Biochemist: The target is the calponin-homology domain of human Dixin: EQQLQAYVAWVNAQLKKRPAVKPVQDLRQDLRDGVILAYLIEIVAGEKLSGVQLSPGNQQEMKNNVEKVLQFVASKKIRMHQTSAKDIVDGNLKSIMRLVLALAAHFK

The starting minibinder is: QEYVYRFLFTYEDENNSVEFEIFLTSEQIDALLYGSEGEAERVFDEVLEIAEKKIKEAGVEDEEEVFEHFQMVFIIQLEELEELLNQ

Predicted starting complex, target first:
């Protein structure tokens, strides 16, 4: 719980740099569809992910988004625990937090 | 030589209470905030190594979880420091 507040604060500090993005309130629920993660990558890495569906209508579209995020992470050789797109889409909080931390630590 | 920045880390949950300080020199702060990617990474890893040792010595129940929390808090602290210095 104490950890969660730090993660939300960091994410929202980054999102403020991008206009018209609403702050995250629930890290687990708000990051499941991969869209916020793609925004974070664009902000911290300066690279836009191609093919991300900004309004995914089903779990497969969410999973496709997250897979593009994980492909980016792998392409940059970012140090991270193994995480599947399914874990993120299913809302596994620890997996989501580890992915956020990996981005924050790599691009600090 | 002399440390110019004191980072106080605290962590408390149902089973754990840990508190320690890490002191950074001006050279380390410059490397973290304004150094090349390699210089910043080197100093960041040095800080993580110190923190990992201190967490292990504290005997906490879940060292990895506390260490991950440390990393996020330290990153936030660095960003806040950079903003302060750029005002």
């Amino acid at each position: 719980e104490q950890q969660l507040q730090a993660y939300v604060a960091w994410v929202n500090a980054q999102l403020k740099k991008r206009p018209a993005v609403k702050p995250v309130q629930d890290l687990r629920q708000d990051l499941r569809d991969g869209v916020i993660l793609a925004y974070l990558i664009e902000i911290v890495a300066g690279e836009k992910l191609s093919g991300v569906q900004l309004s995914p209508g089903n779990q497969q579209e969410m999973k496709n988004n997250v897979e593009k995020v994980l492909q980016f992470v792998a392409s940059k050789k970012i140090r991270m625990h193994q995480t599947s797109a399914k874990d993120i889409v299913d809302g596994n909080l620890k997996s989501i937090m580890r992915l956020v931390l990996a981005l924050a630590a790599h691009f600090k | 030589q002399e440390y110019v920045y004191r980072f106080l880390f605290t962590y408390e949950d149902e089973n754990n209470s840990v508190e320690f300080e890490i002191f950074l020199t001006s050279e380390q702060i410059d490397a973290l905030l304004y150094g090349s990617e390699g210089e910043a990474e080197r100093v960041f890893d040095e800080v993580l190594e110190i923190a990992e040792k201190k967490i292990k010595e504290a005997g906490v129940e879940d060292e990895e979880e506390v260490f991950e929390h440390f990393q996020m808090v330290f990153i936030i602290q660095l960003e806040e420091l950079e903003e302060l210095l750029n005002q």

Structural biologist: All structures and binding effects here are computed, not measured.

Biochemist: Binder Asp45 grazes target Arg79, Glu64 bonds to target His81 and Arg98, and Met72 nestles among target Ala6, Tyr7, Trp10, Val100, Leu101 and Ala104. Is binding worse after Asp45Glu + Glu64Thr + Met72Trp?

Structural biologist: Yes, it is predicted to be far worse, with no reliable pose. Tryptophan may overfill methionine's pocket, though the other mutations could contribute.

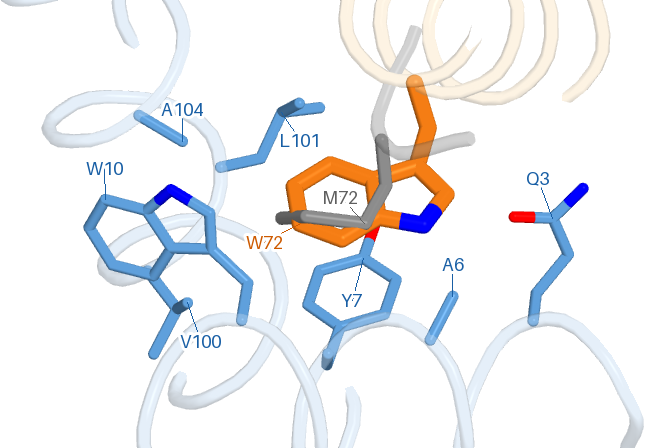
Met72Trp, old side chain gray and new orange, with target residues including Tyr7, Trp10 and Leu101 in blue. The close-ups each come from a single predicted structure, whose polar contacts are dashed; the discussion ignores those that don't recur across predictions.

Biochemist: On the binder's third helix, Glu68 touches target Arg98 and Leu101, Gln71 meets Leu101, and Ile75 meets target Ala104 and Ala105. Does Glu68Trp + Gln71Leu + Ile75Trp disrupt association?

Structural biologist: Yes, predicted association is severely disrupted. No convincing complex emerges, perhaps because of crowding and a lost salt bridge.

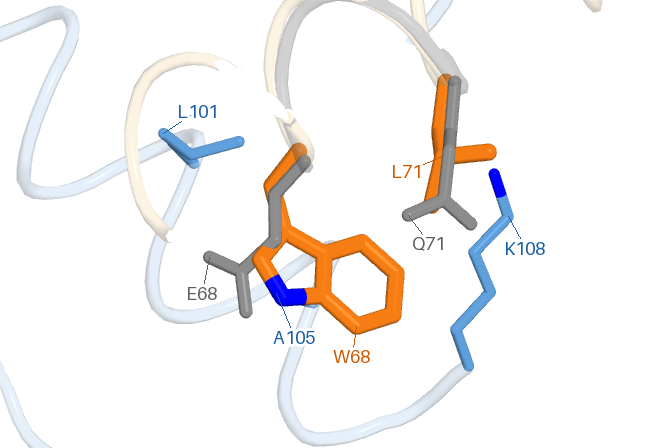
Glu68Trp + Gln71Leu near target Leu101, Ala105 and Lys108, with the old binder overlaid on the new pose.

Biochemist: Binder Glu65 touches target Gln3, and Glu79 hydrogen-bonds to target Trp10 and Gln14. Is Glu65Asp + Glu79Phe an upgrade or a downgrade?

Structural biologist: Neither; a predicted sideways move. Asp65 pairs with target Lys94 and Arg98, while Phe79 trades the hydrogen bonds for contact with target Ala13. Gains and losses may cancel.

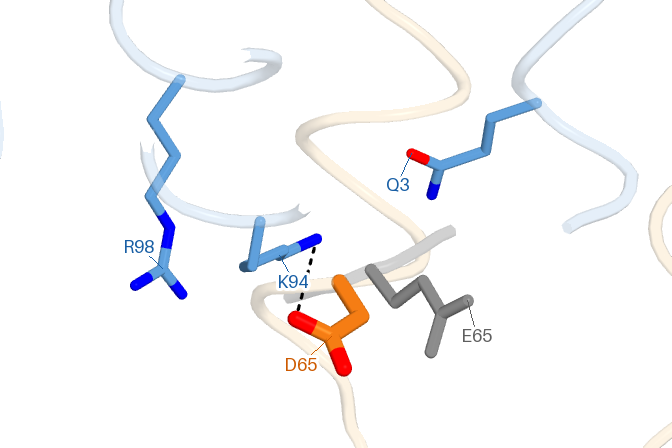
Glu65Asp near target Gln3, Lys94 and Arg98.

Biochemist: Is Met72Phe + Glu79Tyr, replacing two neighbors of target Trp10, worth pursuing?

Structural biologist: No, computed binding is far worse, and the pose is uncertain. Again, the pocket may prefer flexible methionine to a rigid ring.

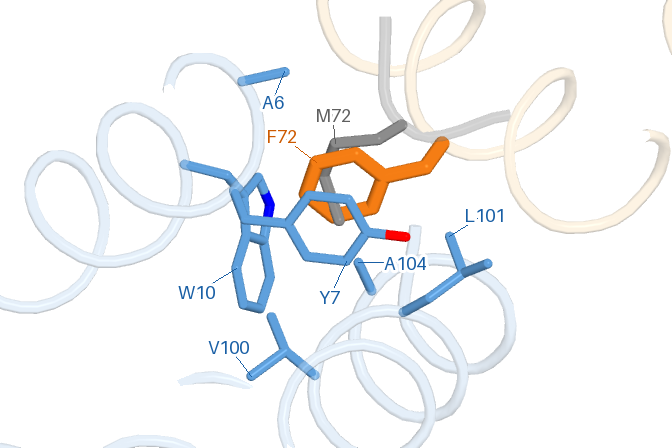
Met72Phe among target Tyr7, Trp10 and Leu101.

Biochemist: Binder Tyr11 grazes target Gln2 and Gln3, Glu41 pairs with target Arg79, and Val73 brushes target Ala6. Is binding worse after Tyr11Ser + Glu41Trp + Val73Trp?

Structural biologist: Yes, modelled binding is worse. Trp41 lies against target Ala105, His106 and Lys108, which may not repay the salt bridges lost at binder positions 41 and 64.

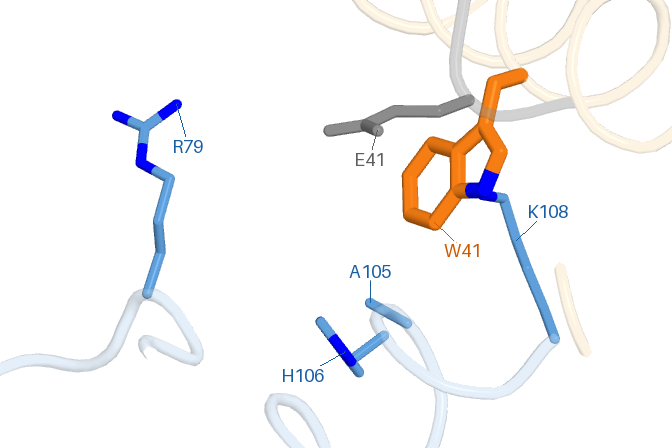
Glu41Trp near target Arg79, Ala105, His106 and Lys108.

Biochemist: Near Glu41 on the binder's second helix, Phe44 rests against target Ala105 and Lys108. Does Glu41Asp + Phe44Gly disrupt association?

Structural biologist: Probably, according to the prediction. Asp41 pairs with target Lys108, but glycine gives up the ring's packing and may loosen the helix.

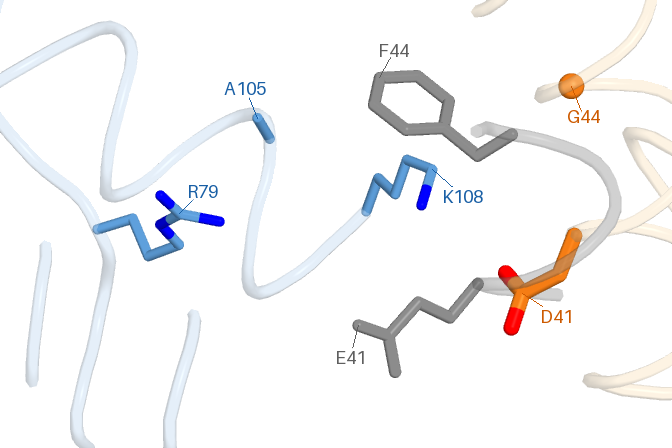
Glu41Asp + Phe44Gly near target Arg79, Ala105 and Lys108.

Biochemist: Glu64Arg + Glu68Asn + Glu79Tyr replaces both acids paired with target Arg98, plus the one at target Trp10. Upgrade or downgrade?

Structural biologist: A large predicted downgrade. The binder docks differently, with Tyr79 against target Leu101 and Ala105. Losing the charge match to Arg98 is a plausible cause.

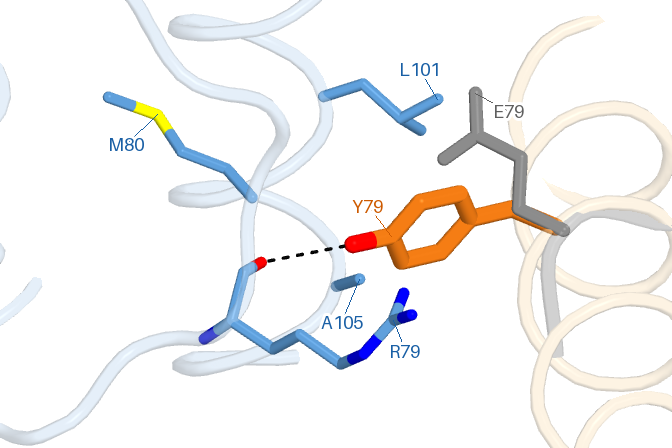
Glu79Tyr near target Arg79, Leu101 and Ala105, with the old binder overlaid on the new pose.

Biochemist: Binder Asp45 skims target Arg79, and Ile75 covers target Ala104 and Ala105. Is Asp45Ala + Ile75Val worth pursuing?

Structural biologist: Not for binding, which is predicted to stay similar. Val75 touches target Ala104 and Lys108, so a smaller branched side chain seems adequate.

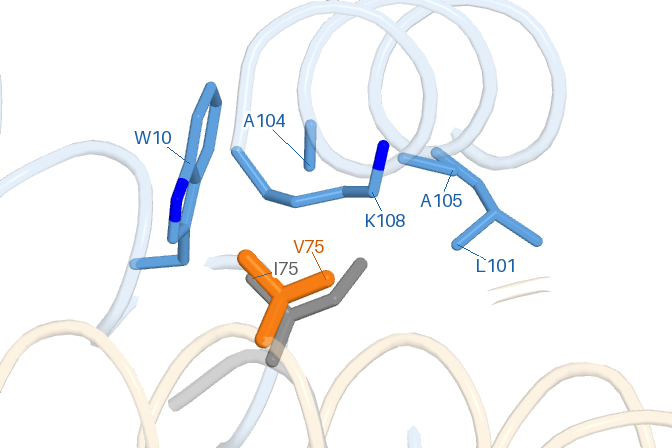
Ile75Val near target Ala104, Ala105 and Lys108.

Biochemist: Binder Glu12 makes a backbone hydrogen bond to target Gln2, and His69 touches target Gln2 and Gln3. Is binding worse after Glu12Lys + His69Tyr?

Structural biologist: No, predicted binding is better, and this mutant replaces the starting design as the reference. Lys12 keeps the backbone bond, while Tyr69 also reaches target Ala6. That broader packing may help, though neither mutation appears alone.

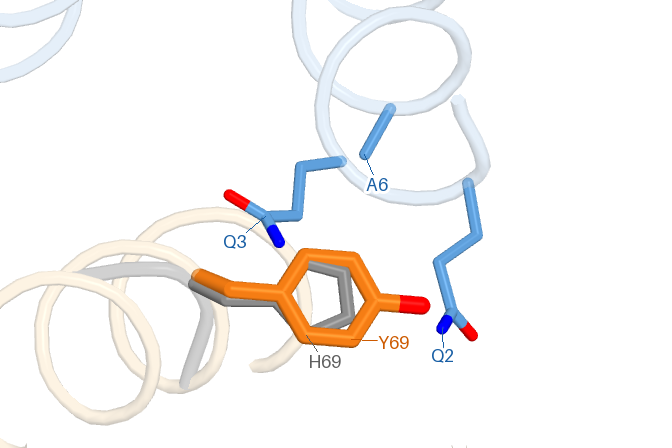
His69Tyr near target Gln2, Gln3 and Ala6.

Biochemist: Binder Glu37 and Ala40 make no lasting target contact. Does Glu37Gln + Ala40Ser disrupt association?

Structural biologist: No, computed association is essentially unaffected, presumably because neither replacement engages the target here.

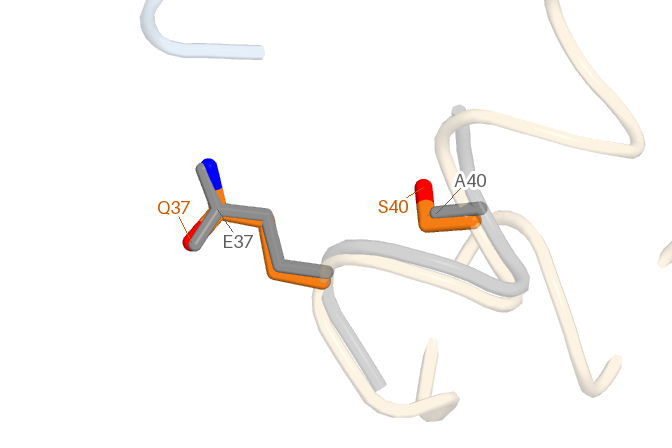
Glu37Gln + Ala40Ser, with no target residue close enough to draw.

Biochemist: In this reference, binder Glu41 also lacks a steady partner. Is Ala40Ser + Glu41Met an upgrade or a downgrade?

Structural biologist: A predicted upgrade, and the new reference. Met41 leans on target Arg79, Ser40 brushes target Lys108, and binder Phe44 regains target Ala105. The serine made no evident difference in the previous mutant, so methionine's packing seems the likelier cause.

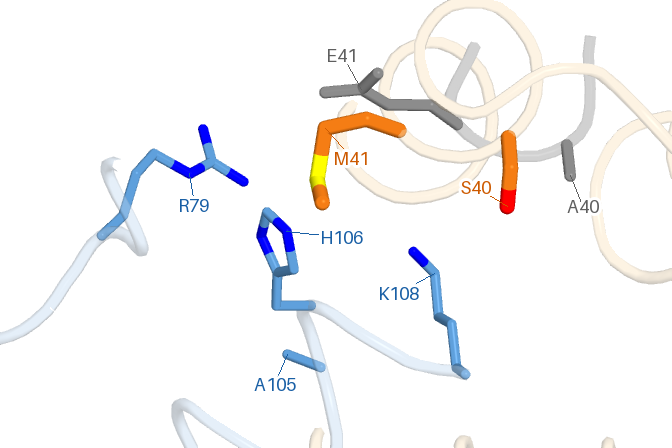
Ala40Ser + Glu41Met near target Arg79, Ala105 and Lys108.

Biochemist: Binder Thr10 grazes target Gln2, Asn16 has no partner, and Glu65 hydrogen-bonds to target Gln3 near the like charge of target Glu1. Is Thr10Ser + Asn16Asp + Glu65Asp worth pursuing?

Structural biologist: Not for binding; the prediction hardly moves. Binder Asp65 and Glu68 pair with target Lys94, but Glu68 loses its packing against target Arg98, possibly offsetting that.

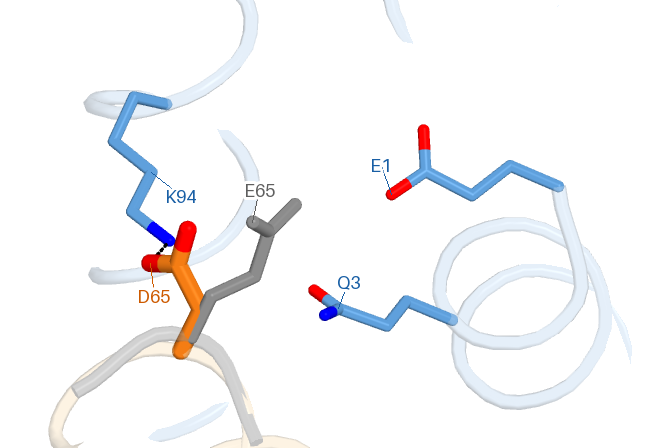
Glu65Asp near target Glu1, Gln3 and Lys94.

Biochemist: Binder Glu37 now brushes target His106, while binder Asn15 and Leu48 lack stable contacts. Is binding worse after Asn15Lys + Glu37Gln + Leu48Val?

Structural biologist: Yes, it is expected to be worse. Gln37 bonds to the His106 backbone, but binder Glu65 loses its hydrogen bond to target Gln3. The contacts offer no clear explanation.

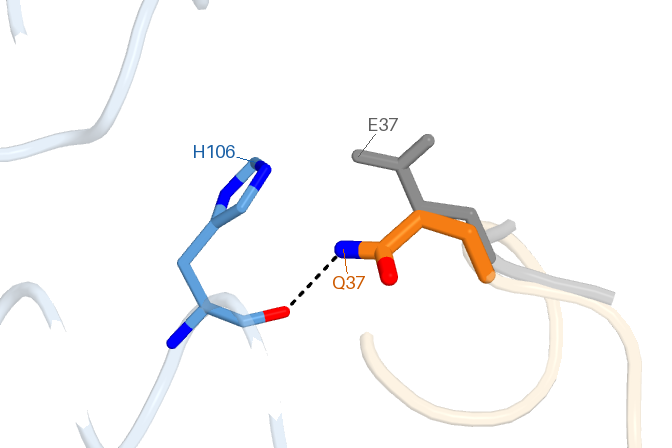
Glu37Gln beside target His106.

Biochemist: Binder Leu8 and Glu27 have no steady partners, and Glu65 still sits by target Glu1 and Gln3. Does Leu8Pro + Glu27Ser + Glu65Asp disrupt association?

Structural biologist: No, predicted association is promoted, making this the reference. Asp65 avoids Glu1 and joins binder Glu68 in pairing with target Lys94. That looks favorable, but both earlier Asp65 mutants were neutral, so the accompanying mutations may matter.

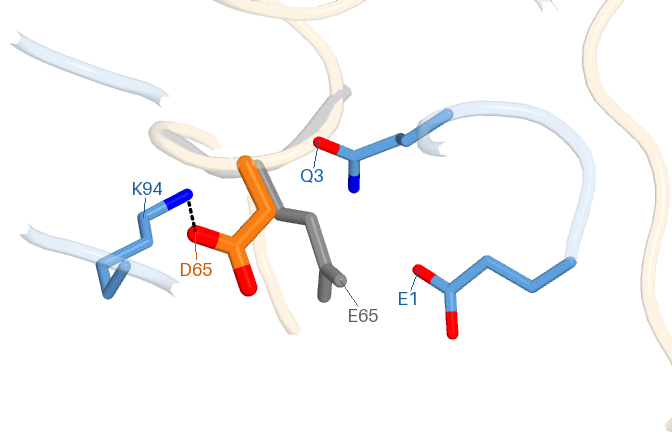
Glu65Asp with target Glu1, Gln3 and Lys94.

Biochemist: Binder Met41 now only skims target Arg79, Ala105 and Lys108, while Tyr69 covers target Gln2, Gln3 and Ala6. Is Met41Asp + Tyr69Thr an upgrade or a downgrade?

Structural biologist: Neither, as modelled. Thr69 keeps only Gln3, but Asp41 forms a salt bridge with Lys108, which may compensate.

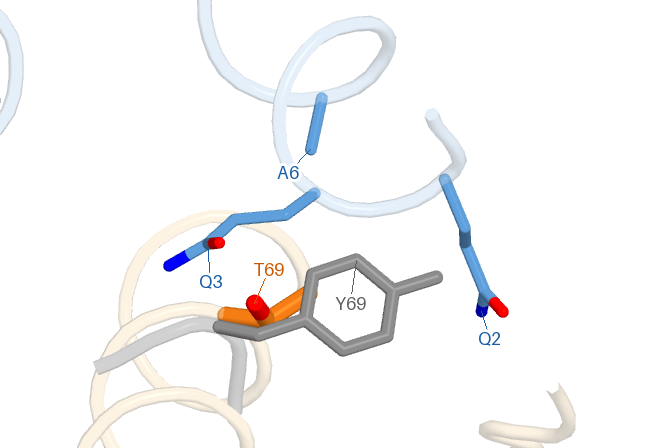
Tyr69Thr near target Gln2, Gln3 and Ala6.

Biochemist: Met41Glu + Glu79Asp changes that same methionine and shortens the acid bonded to target Trp10 and Gln14. Is it worth pursuing?

Structural biologist: Not for binding, which is computed to be about the same. Asp79 holds Trp10 but loses Gln14, perhaps balanced by Glu41 pairing with target Arg79.

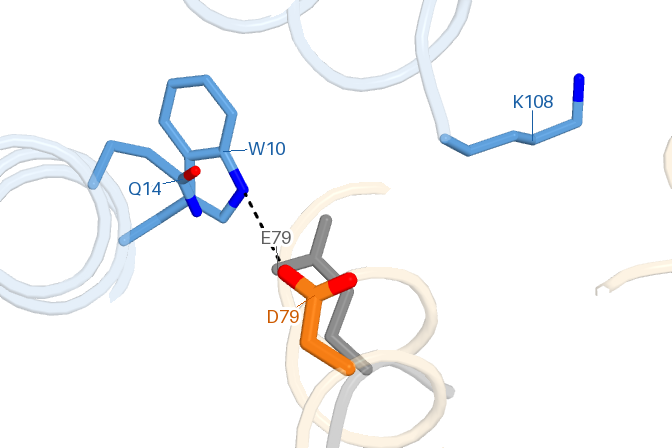
Glu79Asp near target Trp10, Gln14 and Lys108.

Biochemist: Binder Val4 has no steady contact, Thr10 grazes target Gln2, and Glu37 now hydrogen-bonds to target His106. Is binding worse after Val4Ile + Thr10Ser + Glu37Gln?

Structural biologist: No, predicted binding is slightly better, so these mutations stay. Gln37 rests against His106 and bonds to its backbone and side chain, while binder Ser40 bonds to target Lys108. The amide can donate hydrogen bonds, which may help, though earlier Gln37 mutants brought no gain.

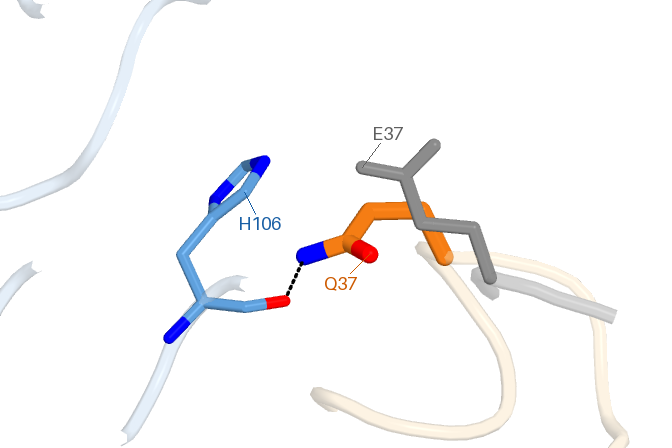
Glu37Gln with target His106.

Biochemist: Which design is best overall?

Structural biologist: This last mutant, predicted to bind far better than the start: QEYIYRFPFSYKDENNSVEFEIFLTSSQIDALLYGSQGESMRVFDEVLEIAEKKIKEAGVEDEEDVFEYFQMVFIIQLEELEELLNQ

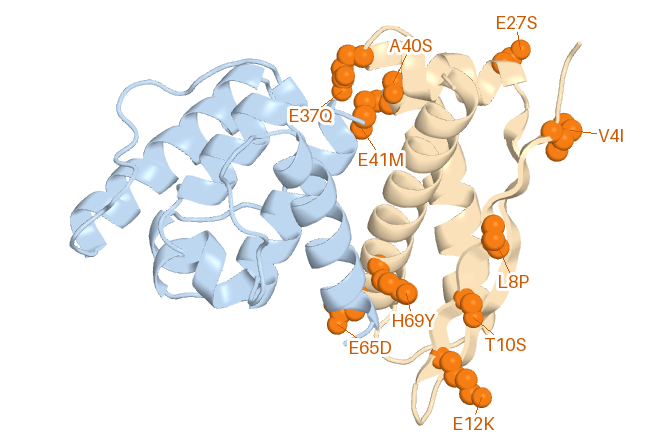
The final complex, target pale blue and binder pale orange, with side chains that differ from the start as orange spheres.

Biochemist: What does this target want from a binder?

Structural biologist: The predictions favor a helix with a nonpolar center: binder Met72, Ile75 and Ile76 against the target patch around Ala6, Trp10, Leu101 and Ala104. At one end, binder acids 64, 65 and 68 meet target Lys94 and Arg98. At the other, binder Glu79 hydrogen-bonds to target Trp10 and Gln14.

Around the edge, they favor binder Tyr69 by target Gln2 and Gln3, Phe44 against target Ala105 and Lys108, and polar Gln37 and Ser40 facing target His106 and Lys108. Binder positions 41, 69 and 79 tolerate some variation.

They argue against large rings at 72 or 75, removing the acids at 64 and 68, and probably glycine at 44, although each warning rests on mutations made in combination.